# Reshaping a nanobody against CheR

The starting design is a 123-residue nanobody facing the chemotaxis protein methyltransferase CheR, possibly just one domain of it.

Target sequence: MSETTPLRVLLVDDNDLAAELLAEFVGIVGHQVHVAGTATEGLALATEHAPQVAIVDIILPDMDGYQLAKRLRAQFGANLLILALSGLPRNADHADDAVFDGWLEKPVDLAALESRLQQAAAERAS

Starting binder: QVQLVESGGGLVQAGGSLRLSCAASGFTVSDVASGWYRQAPGKEREFVAAISRILGLTYYADSVKGRFTISRDNAKNTVYLQMNSLKPEDTAVYYCAVLIRLGGGRTDYKLYWGQGTQVTVSS

Backbone model:
């Protein structure tokens, strides 16, 4: 049975329409969502809101998503779930691949995202 | 002020159909994403269906796909949930919900709820 436990979610994606649609989905399924269009904005929102999940586009205008994810990991440790958002399949050979806890290939499978968020919420409840 | 009033619930035999309505006031339904949730006795509230603001895209929980249809009627400022092939497992209080953007732009969203309408599916 689907279960909605509110998570604080940060979405960092510079594509305004795609980010808006994804944020609407995350919000309507019951989570609190904050959206940034740049890595710099994302870091500021992360400091302000202390997210439990970050969805990070690999390609961003001011730094790549691997760099952003490394900074978020340094700040929040294992308490933050970091999901990559990419038009390409996951590259397990990338030196910084391990920073990501999951990989969302574009176009995003919304059912898979919902399932992953439900899993994250359940893990925090235990 | 955001107000959501659900109606159309009731008792129905398994295999039957119901249509739930959510009359909205204080905002325009075409300006927001809308959805339906349900809460069965002793269980947590769960997502059922949603319709996006942009393009009217629809999303459904796996347990209701193919049986339930969300829609909206902008002229009546109302969101609907058509429930077909009902099962005893669908018994719950059904809540209408809307997602309102706060602070302008894409930065922050808040989910608002109705009071709920009871659906009981007998076997």
């Amino acid at each position: 049975m689907s279960e909605t436990t509110p998570l604080r979610v940060l979405l960092v994606d510079d594509n305004d329409l795609a980010a808006e649609l994804l944020a609407e989905f995350v919000g309507i399924v019951g989570h609190q969502v904050h959206v940034a269009g740049t890595a710099t904005e994302g870091l500021a929102l992360a400091t302000e809101h202390a997210p439990q999940v970050a969805i990070v586009d690999i390609i961003l205008p001011d730094m790549d998503g691997y760099q952003l994810a490394k900074r978020l990991r340094a700040q929040f440790g294992a308490n933050l779930l970091i999901l990559a958002l990419s038009g390409l399949p996951r590259n397990a050979d990338h030196a910084d691949d391990a920073v990501f806890d999951g990989w969302l290939e574009k176009p995003v499978d919304l059912a898979a995202l919902e399932s992953r968020l439900q899993q994250a919420a359940a893990e925090r409840a235990s | 002020q955001v107000q959501l009033v659900e109606s159309g619930g009731g008792l129905v035999q398994a295999g039957g159909s119901l249509r739930l309505s959510c009359a909205a006031s204080g905002f325009t339904v075409s300006d927001v994403a809308s959805g339906w949730y349900r809460q069965a006795p002793g269980k947590e509230r769960e997502f059922v269906a949603a319709i996006s603001r942009i393009l009217g895209l629809t999303y459904y929980a796996d347990s209701v796909k193919g049986r339930f249809t969300i829609s909206r009627d902008n002229a009546k400022n109302t969101v609907y949930l058509q429930m077909n092939s009902l099962k005893p497992e669908d018994t719950a209080v059904y809540y209408c919900a809307v997602l309102i953007r706060l602070g302008g732009g894409r930065t922050d969203y808040k989910l608002y709820w109705g009071q709920g309408t009871q659906v009981t599916v007998s076997s």

Numbering is sequential along each chain, without an antibody scheme. The binder's CDR2 loop lies against the target helix bearing E20, L21 and E24, while framework residues Y37 and F47 cover target I28 and V29. CDR3 reaches from that helix to the target strand at V33 and H34.

All structures and binding outcomes here come from computation, not measurement. Each trial modifies, and is compared with, the best design so far.

## Trial 1

True or false: R106S/Y109L would cost the binder some predicted binding.

True, and no reliable pose emerges. In CDR3, R106 forms a salt bridge with target D16, and Y109 rests on target A23 and V33. Serine lacks the charge and leucine the broad ring, so either could be responsible.

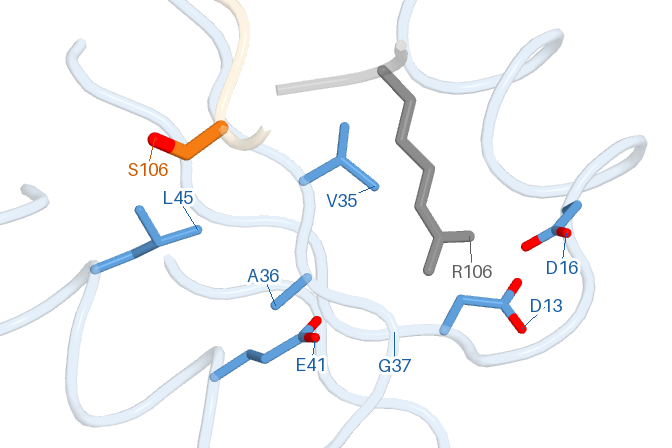
R106S, overlaid on the earlier pose near target D13, D16 and E41, with the old side chain gray, the new orange and target residues blue. Here and below, any dashes link polar atoms that lie close in one sampled model; a bond that most other predictions lack is treated as absent in the text.

## Trial 2

Is S52A/R53I predicted to strengthen or weaken binding?

Weaken it, leaving the pose uncertain. In CDR2, S52 only grazes target E24, but R53 forms salt bridges with target E20 and E24, which isoleucine cannot do.

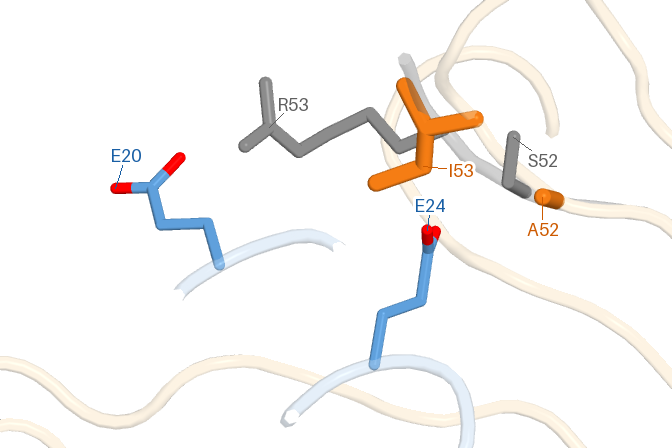
S52A/R53I beside target E20 and E24.

## Trial 3

What's the verdict on R53I alone?

Unfavourable: predicted binding is weaker, again without a dependable pose. This substitution suffices for a loss, suggesting that the starting design relies on arginine pairing with the target's glutamates.

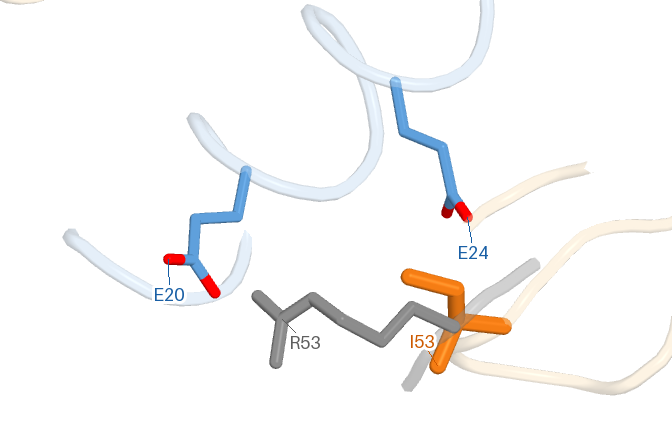
R53I beside target E20 and E24.

## Trial 4

Is predicted binding lower or higher after R53I/I54L?

Lower. Binder I54 lies against target L17, E20 and L21, but the variant cannot be placed confidently. Since R53I is harmful alone here, little can be inferred about leucine.

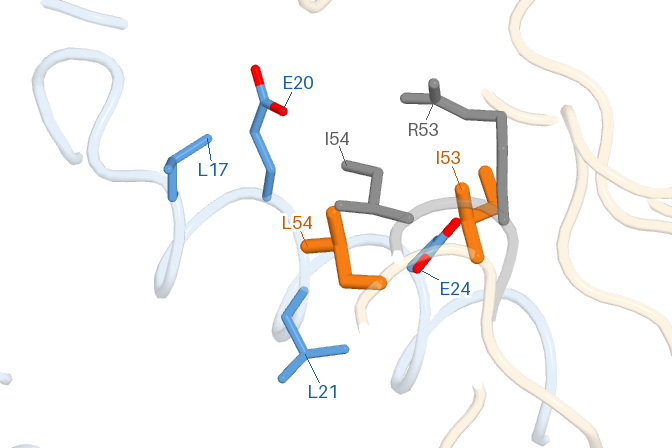
R53I/I54L with target L17, E20, L21 and E24.

## Trial 5

True or false: S52A/I54L/I100R/D108T would reduce predicted binding.

False; it improves, and all four substitutions carry forward. In CDR3, D108 merely brushes the target strand, whereas T108 packs and hydrogen-bonds with target H34. Binder Y109 gains a backbone hydrogen bond with target V33, so closer strand pairing may help.

Binder L54 keeps only target L21 among isoleucine's partners, A52 still grazes target E24, and position 100 makes no steady contact. No substitution can take sole credit.

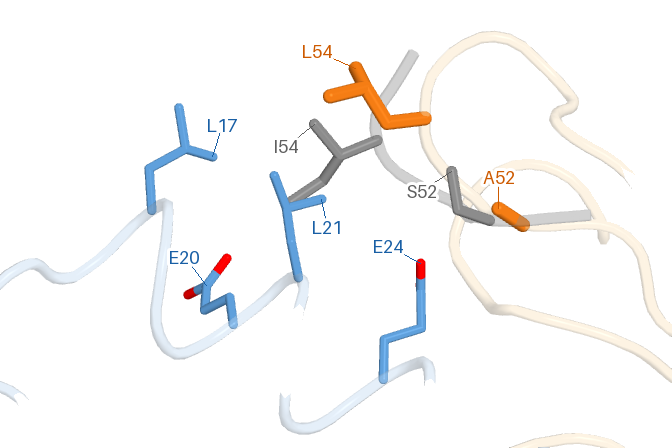
S52A/I54L with target L17, E20, L21 and E24.

## Trial 6

Should L57G/K110E strengthen or weaken modelled binding?

Strengthen it, and both are kept. In CDR3, K110 has no steady partner, while E110 hydrogen-bonds to target Q32, whose amide suits a carboxylate. CDR2 position 57 makes no lasting contact either way, though glycine could affect loop shape.

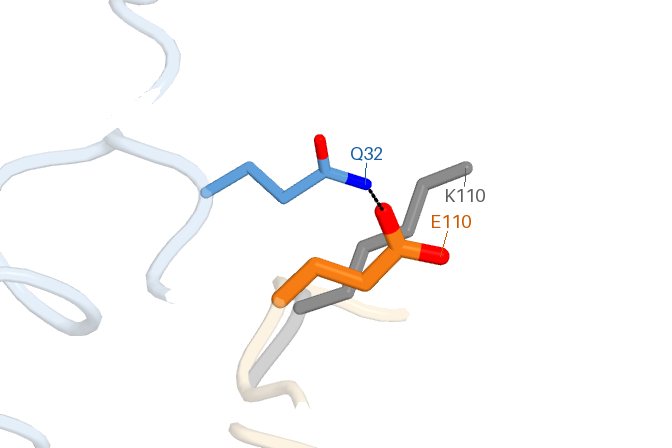
K110E beside target Q32.

## Trial 7

What's the verdict on L54I/T108Y?

Unfavourable, with weaker predicted binding. In the best design so far, L54 packs against target E20, L21 and E24, and its backbone hydrogen-bonds to E24. Isoleucine keeps the packing but loses that bond. Binder Y108 still touches target H34 but gives up threonine's hydrogen bond to it and contact with target Q32. Either lost bond could matter.

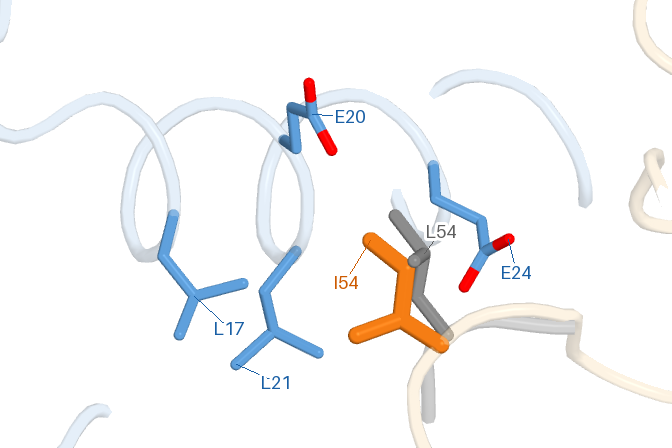
L54I with target L17, E20, L21 and E24.

## Trial 8

Does L54E/Y59W leave predicted binding lower or higher?

Lower. In CDR2, W59 reaches target F25 and L110, where tyrosine currently has no steady contact. However, binder E54 loses all of leucine's contacts, plausibly because target E20 and E24 repel its charge.

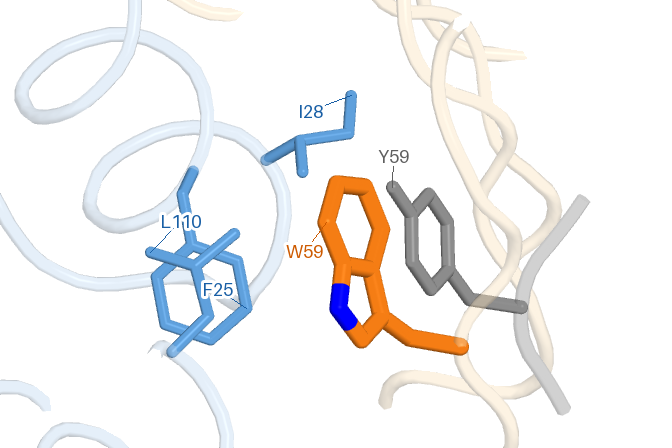
Y59W with target F25, I28 and L110.

## Trial 9

True or false: A33M would cost the binder predicted affinity.

True, by a large margin. In CDR1, A33 sits against target E24, and methionine additionally reaches target F25 and I28. Yet the pose shifts, breaking the hydrogen bonds from binder R53 to target E24 and binder E110 to target Q32. This position apparently has little spare room.

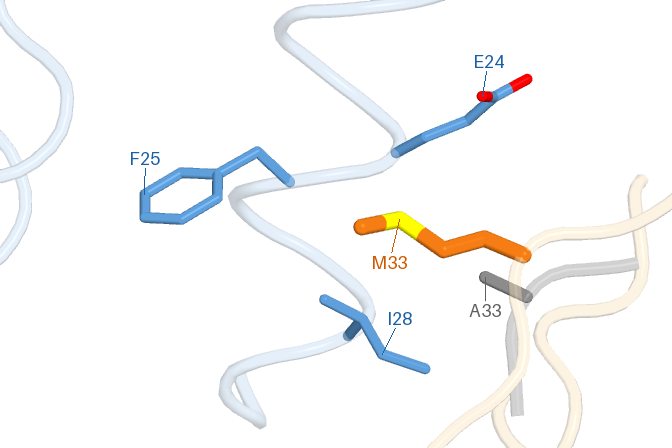
A33M with target E24, F25 and I28.

## Trial 10

Is L55M/Y59F/R106W/T108Y expected to strengthen or weaken binding?

Weaken it greatly. CDR2's L55 nestles among hydrophobic target residues L21, F25 and L110, with its backbone bonded to target E24. Methionine retains none of this, although binder F59 picks up F25 and L110. Binder W106 lacks arginine's salt bridge with target D16, and Y108 loses the hydrogen bond to target H34. The blame cannot be divided.

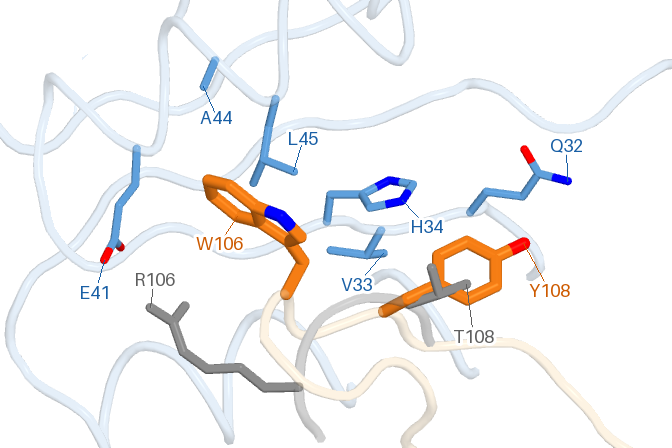
R106W/T108Y near target Q32, H34 and E41, with the old binder overlaid on the new pose.

## Trial 11

What's the verdict on R53N/L55W/T108W/Y109D?

Very unfavourable for predicted binding. Binder N53 preserves the backbone bond to target E24, but W55 keeps only target L21, and W108 loses the hydrogen bond to target H34. Binder D109 gives up tyrosine's packing on target A23 and V35 and its backbone pairing with V33. Both loops seem to lose their fit.

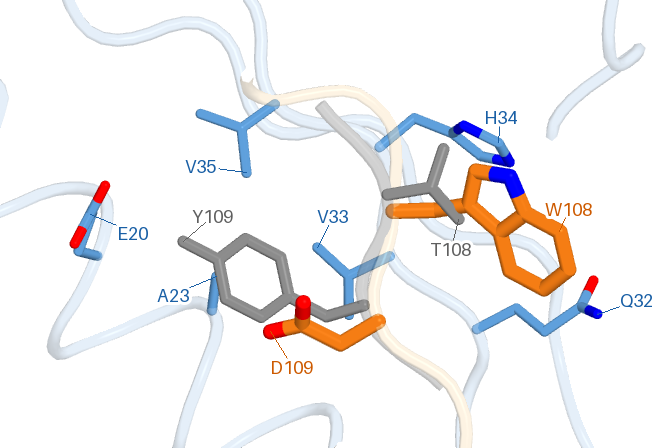
T108W/Y109D with target E20, A23 and Q32 through V35.

## Trial 12

Is computed binding lower or higher with L54E/E110Y?

Much lower. Binder E54 again loses leucine's hold on the target helix, consistent with charge repulsion. Binder Y110 forfeits the hydrogen bond to target Q32 and finds no steady replacement.

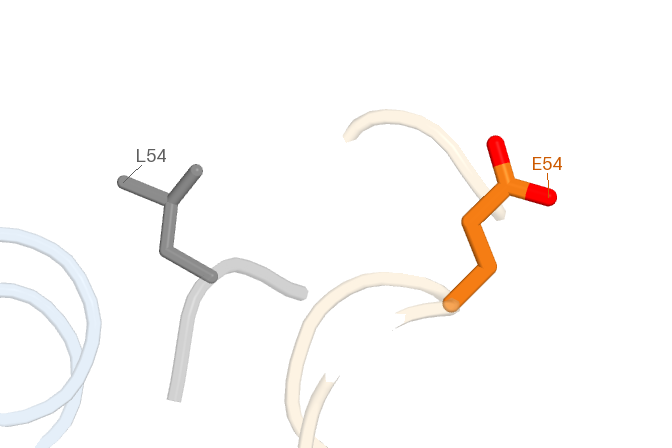
L54E, with the old binder overlaid on the new pose and no target residue near enough to draw.

## Trial 13

True or false: L55E/L99I would diminish predicted binding.

True, and sharply. In CDR3, I99 keeps leucine's contacts with target E24 and G27 and adds I28. Binder E55, however, loses every contact L55 makes. A carboxylate probably suits neither the hydrophobic patch nor the nearby target E24.

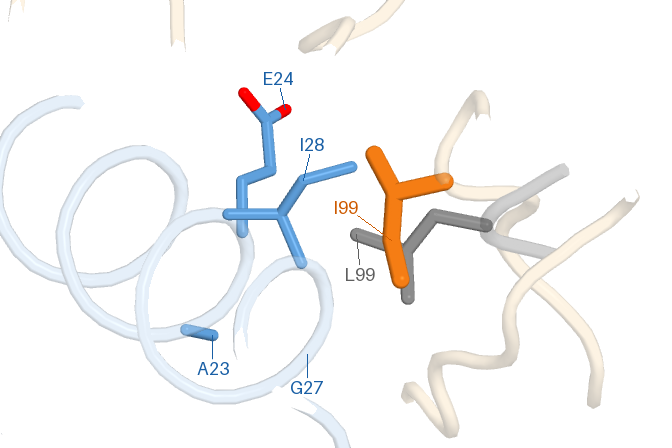
L99I with target A23, E24, G27 and I28.

## Trial 14

Is L54N/T107G/T108W/L111V predicted to strengthen or weaken binding?

Weaken it severely, with no trustworthy pose. The substitutions replace binder L54 on the helix, T107, whose backbone pairs with target V35, and T108 at target H34. Binder L111 only skims target G27 and G30. Glycine might loosen the strand pairing, but without a pose that remains conjecture.

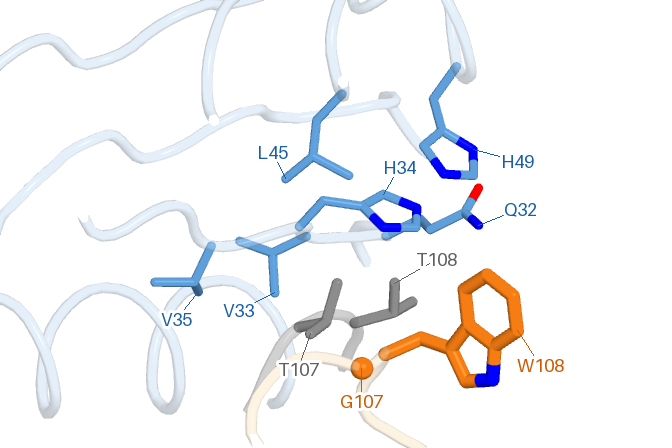
T107G/T108W near target Q32 through V35.

## Trial 15

What's the verdict on A52S/L54I/T108Y/E110K?

Unfavourable; predicted binding falls. Binder S52 gains a hydrogen bond to target E24, but I54 loses its backbone bond to E24 and its contact with target L21. Binder Y108 and K110 drop the hydrogen bonds to target H34 and Q32, respectively. The new bond apparently cannot compensate.

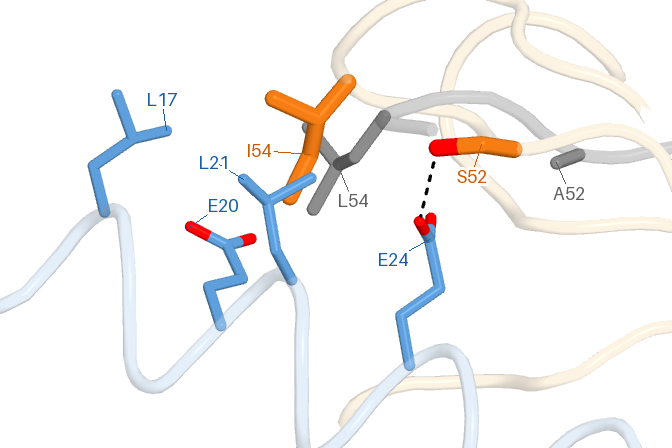
A52S/L54I with target L17, E20, L21 and E24.

## Trial 16

Is predicted binding lower or higher after R53I in the present design?

Higher, so it is kept, despite failing in trial 3. Binder R53 no longer forms salt bridges here, only a backbone hydrogen bond to target E24, which isoleucine preserves. That may explain why arginine is now dispensable. Binder E110 adds packing against target Q32, but the contacts do not fully explain the gain.

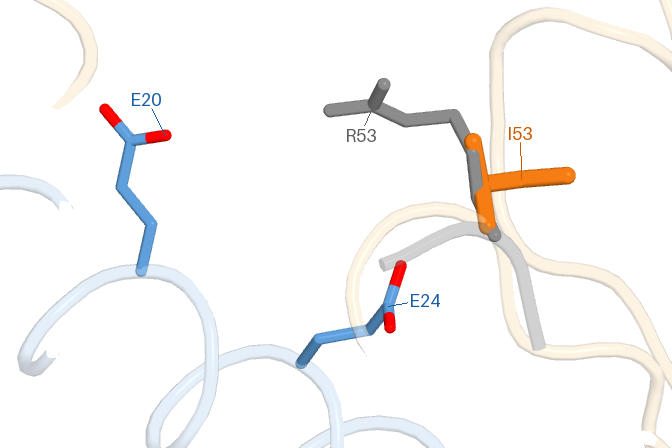
R53I next to target E20 and E24.

## Trial 17

True or false: L55P/E110T would cost the binder some modelled binding.

True, a great deal. Binder P55 leaves the hydrophobic patch and lacks the backbone NH needed to donate a hydrogen bond to target E24. Neighbouring L54 also loses target E20 and E24, while binder T110 only brushes target Q32, losing glutamate's hydrogen bond.

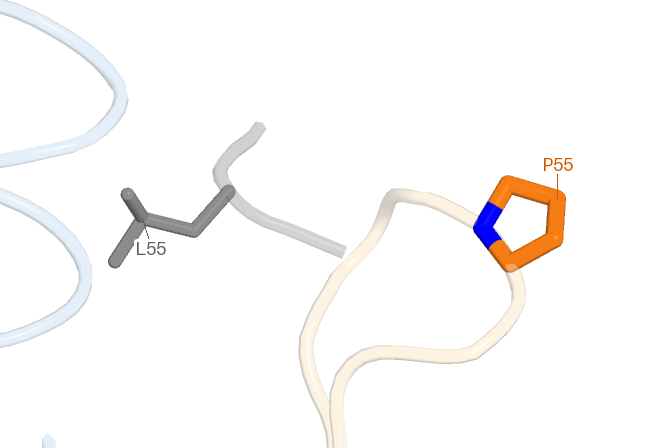
L55P, with the old binder laid over the new pose and no target residue within drawing range.

## Trial 18

Is T28L/Y109W predicted to strengthen or weaken binding?

Strengthen it, and both are kept. Binder W109 retains the backbone pairing with target V33 and packing on A23, trading target V35 for E20 and E24. Its larger ring plausibly covers more of the helix. CDR1 position 28 has no steady contact before or after, making tryptophan the likelier contributor, though it is not tested alone.

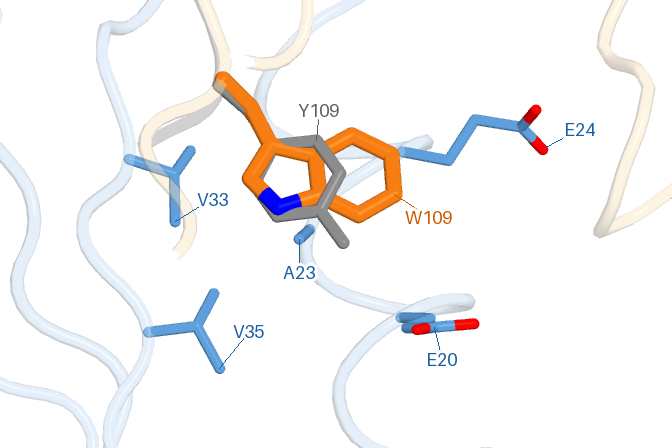
Y109W with target E20, A23, E24, V33 and V35.

## What does this target want from a binder?

The best design overall comes from trial 18 and carries T28L/S52A/R53I/I54L/L57G/I100R/D108T/Y109W/K110E. Its predicted binding is far better than the starting design's, with a confidently modelled interface.

Final binder: QVQLVESGGGLVQAGGSLRLSCAASGFLVSDVASGWYRQAPGKEREFVAAIAILLGGTYYADSVKGRFTISRDNAKNTVYLQMNSLKPEDTAVYYCAVLRRLGGGRTTWELYWGQGTQVTVSS

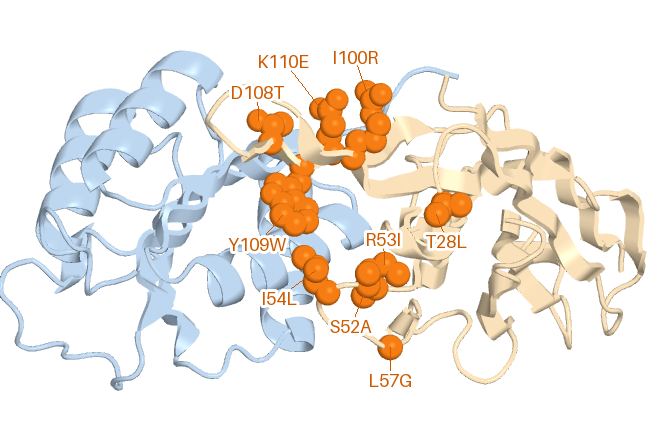
The final complex, with the target pale blue, the binder pale orange and substituted side chains as orange spheres.

On the helix, the predictions favor a CDR2 backbone that hydrogen-bonds to target E24 through positions 53 to 55. They favor leucine at binder 54 and 55, the latter covering target L21, F25 and L110, and a small residue at binder 33. Binder R101 supplies a salt bridge to target E20, while Y37, F47 and Y59 provide aromatic cover around target F25, I28 and V29.

Along the strand, they favor backbone pairing of binder 107 and 109 with target V35 and V33. The preferred binder side chains are threonine at 108 for target H34, a large aromatic at 109 against the helix, and glutamate at 110 for target Q32.

They disfavor methionine at binder 33 and, in combined substitutions, acidic residues at 54 or 55, other replacements for L55, and bulky aromatics at 108. Isoleucine at binder 53 is favored only in the later design, where arginine's salt bridges are already gone.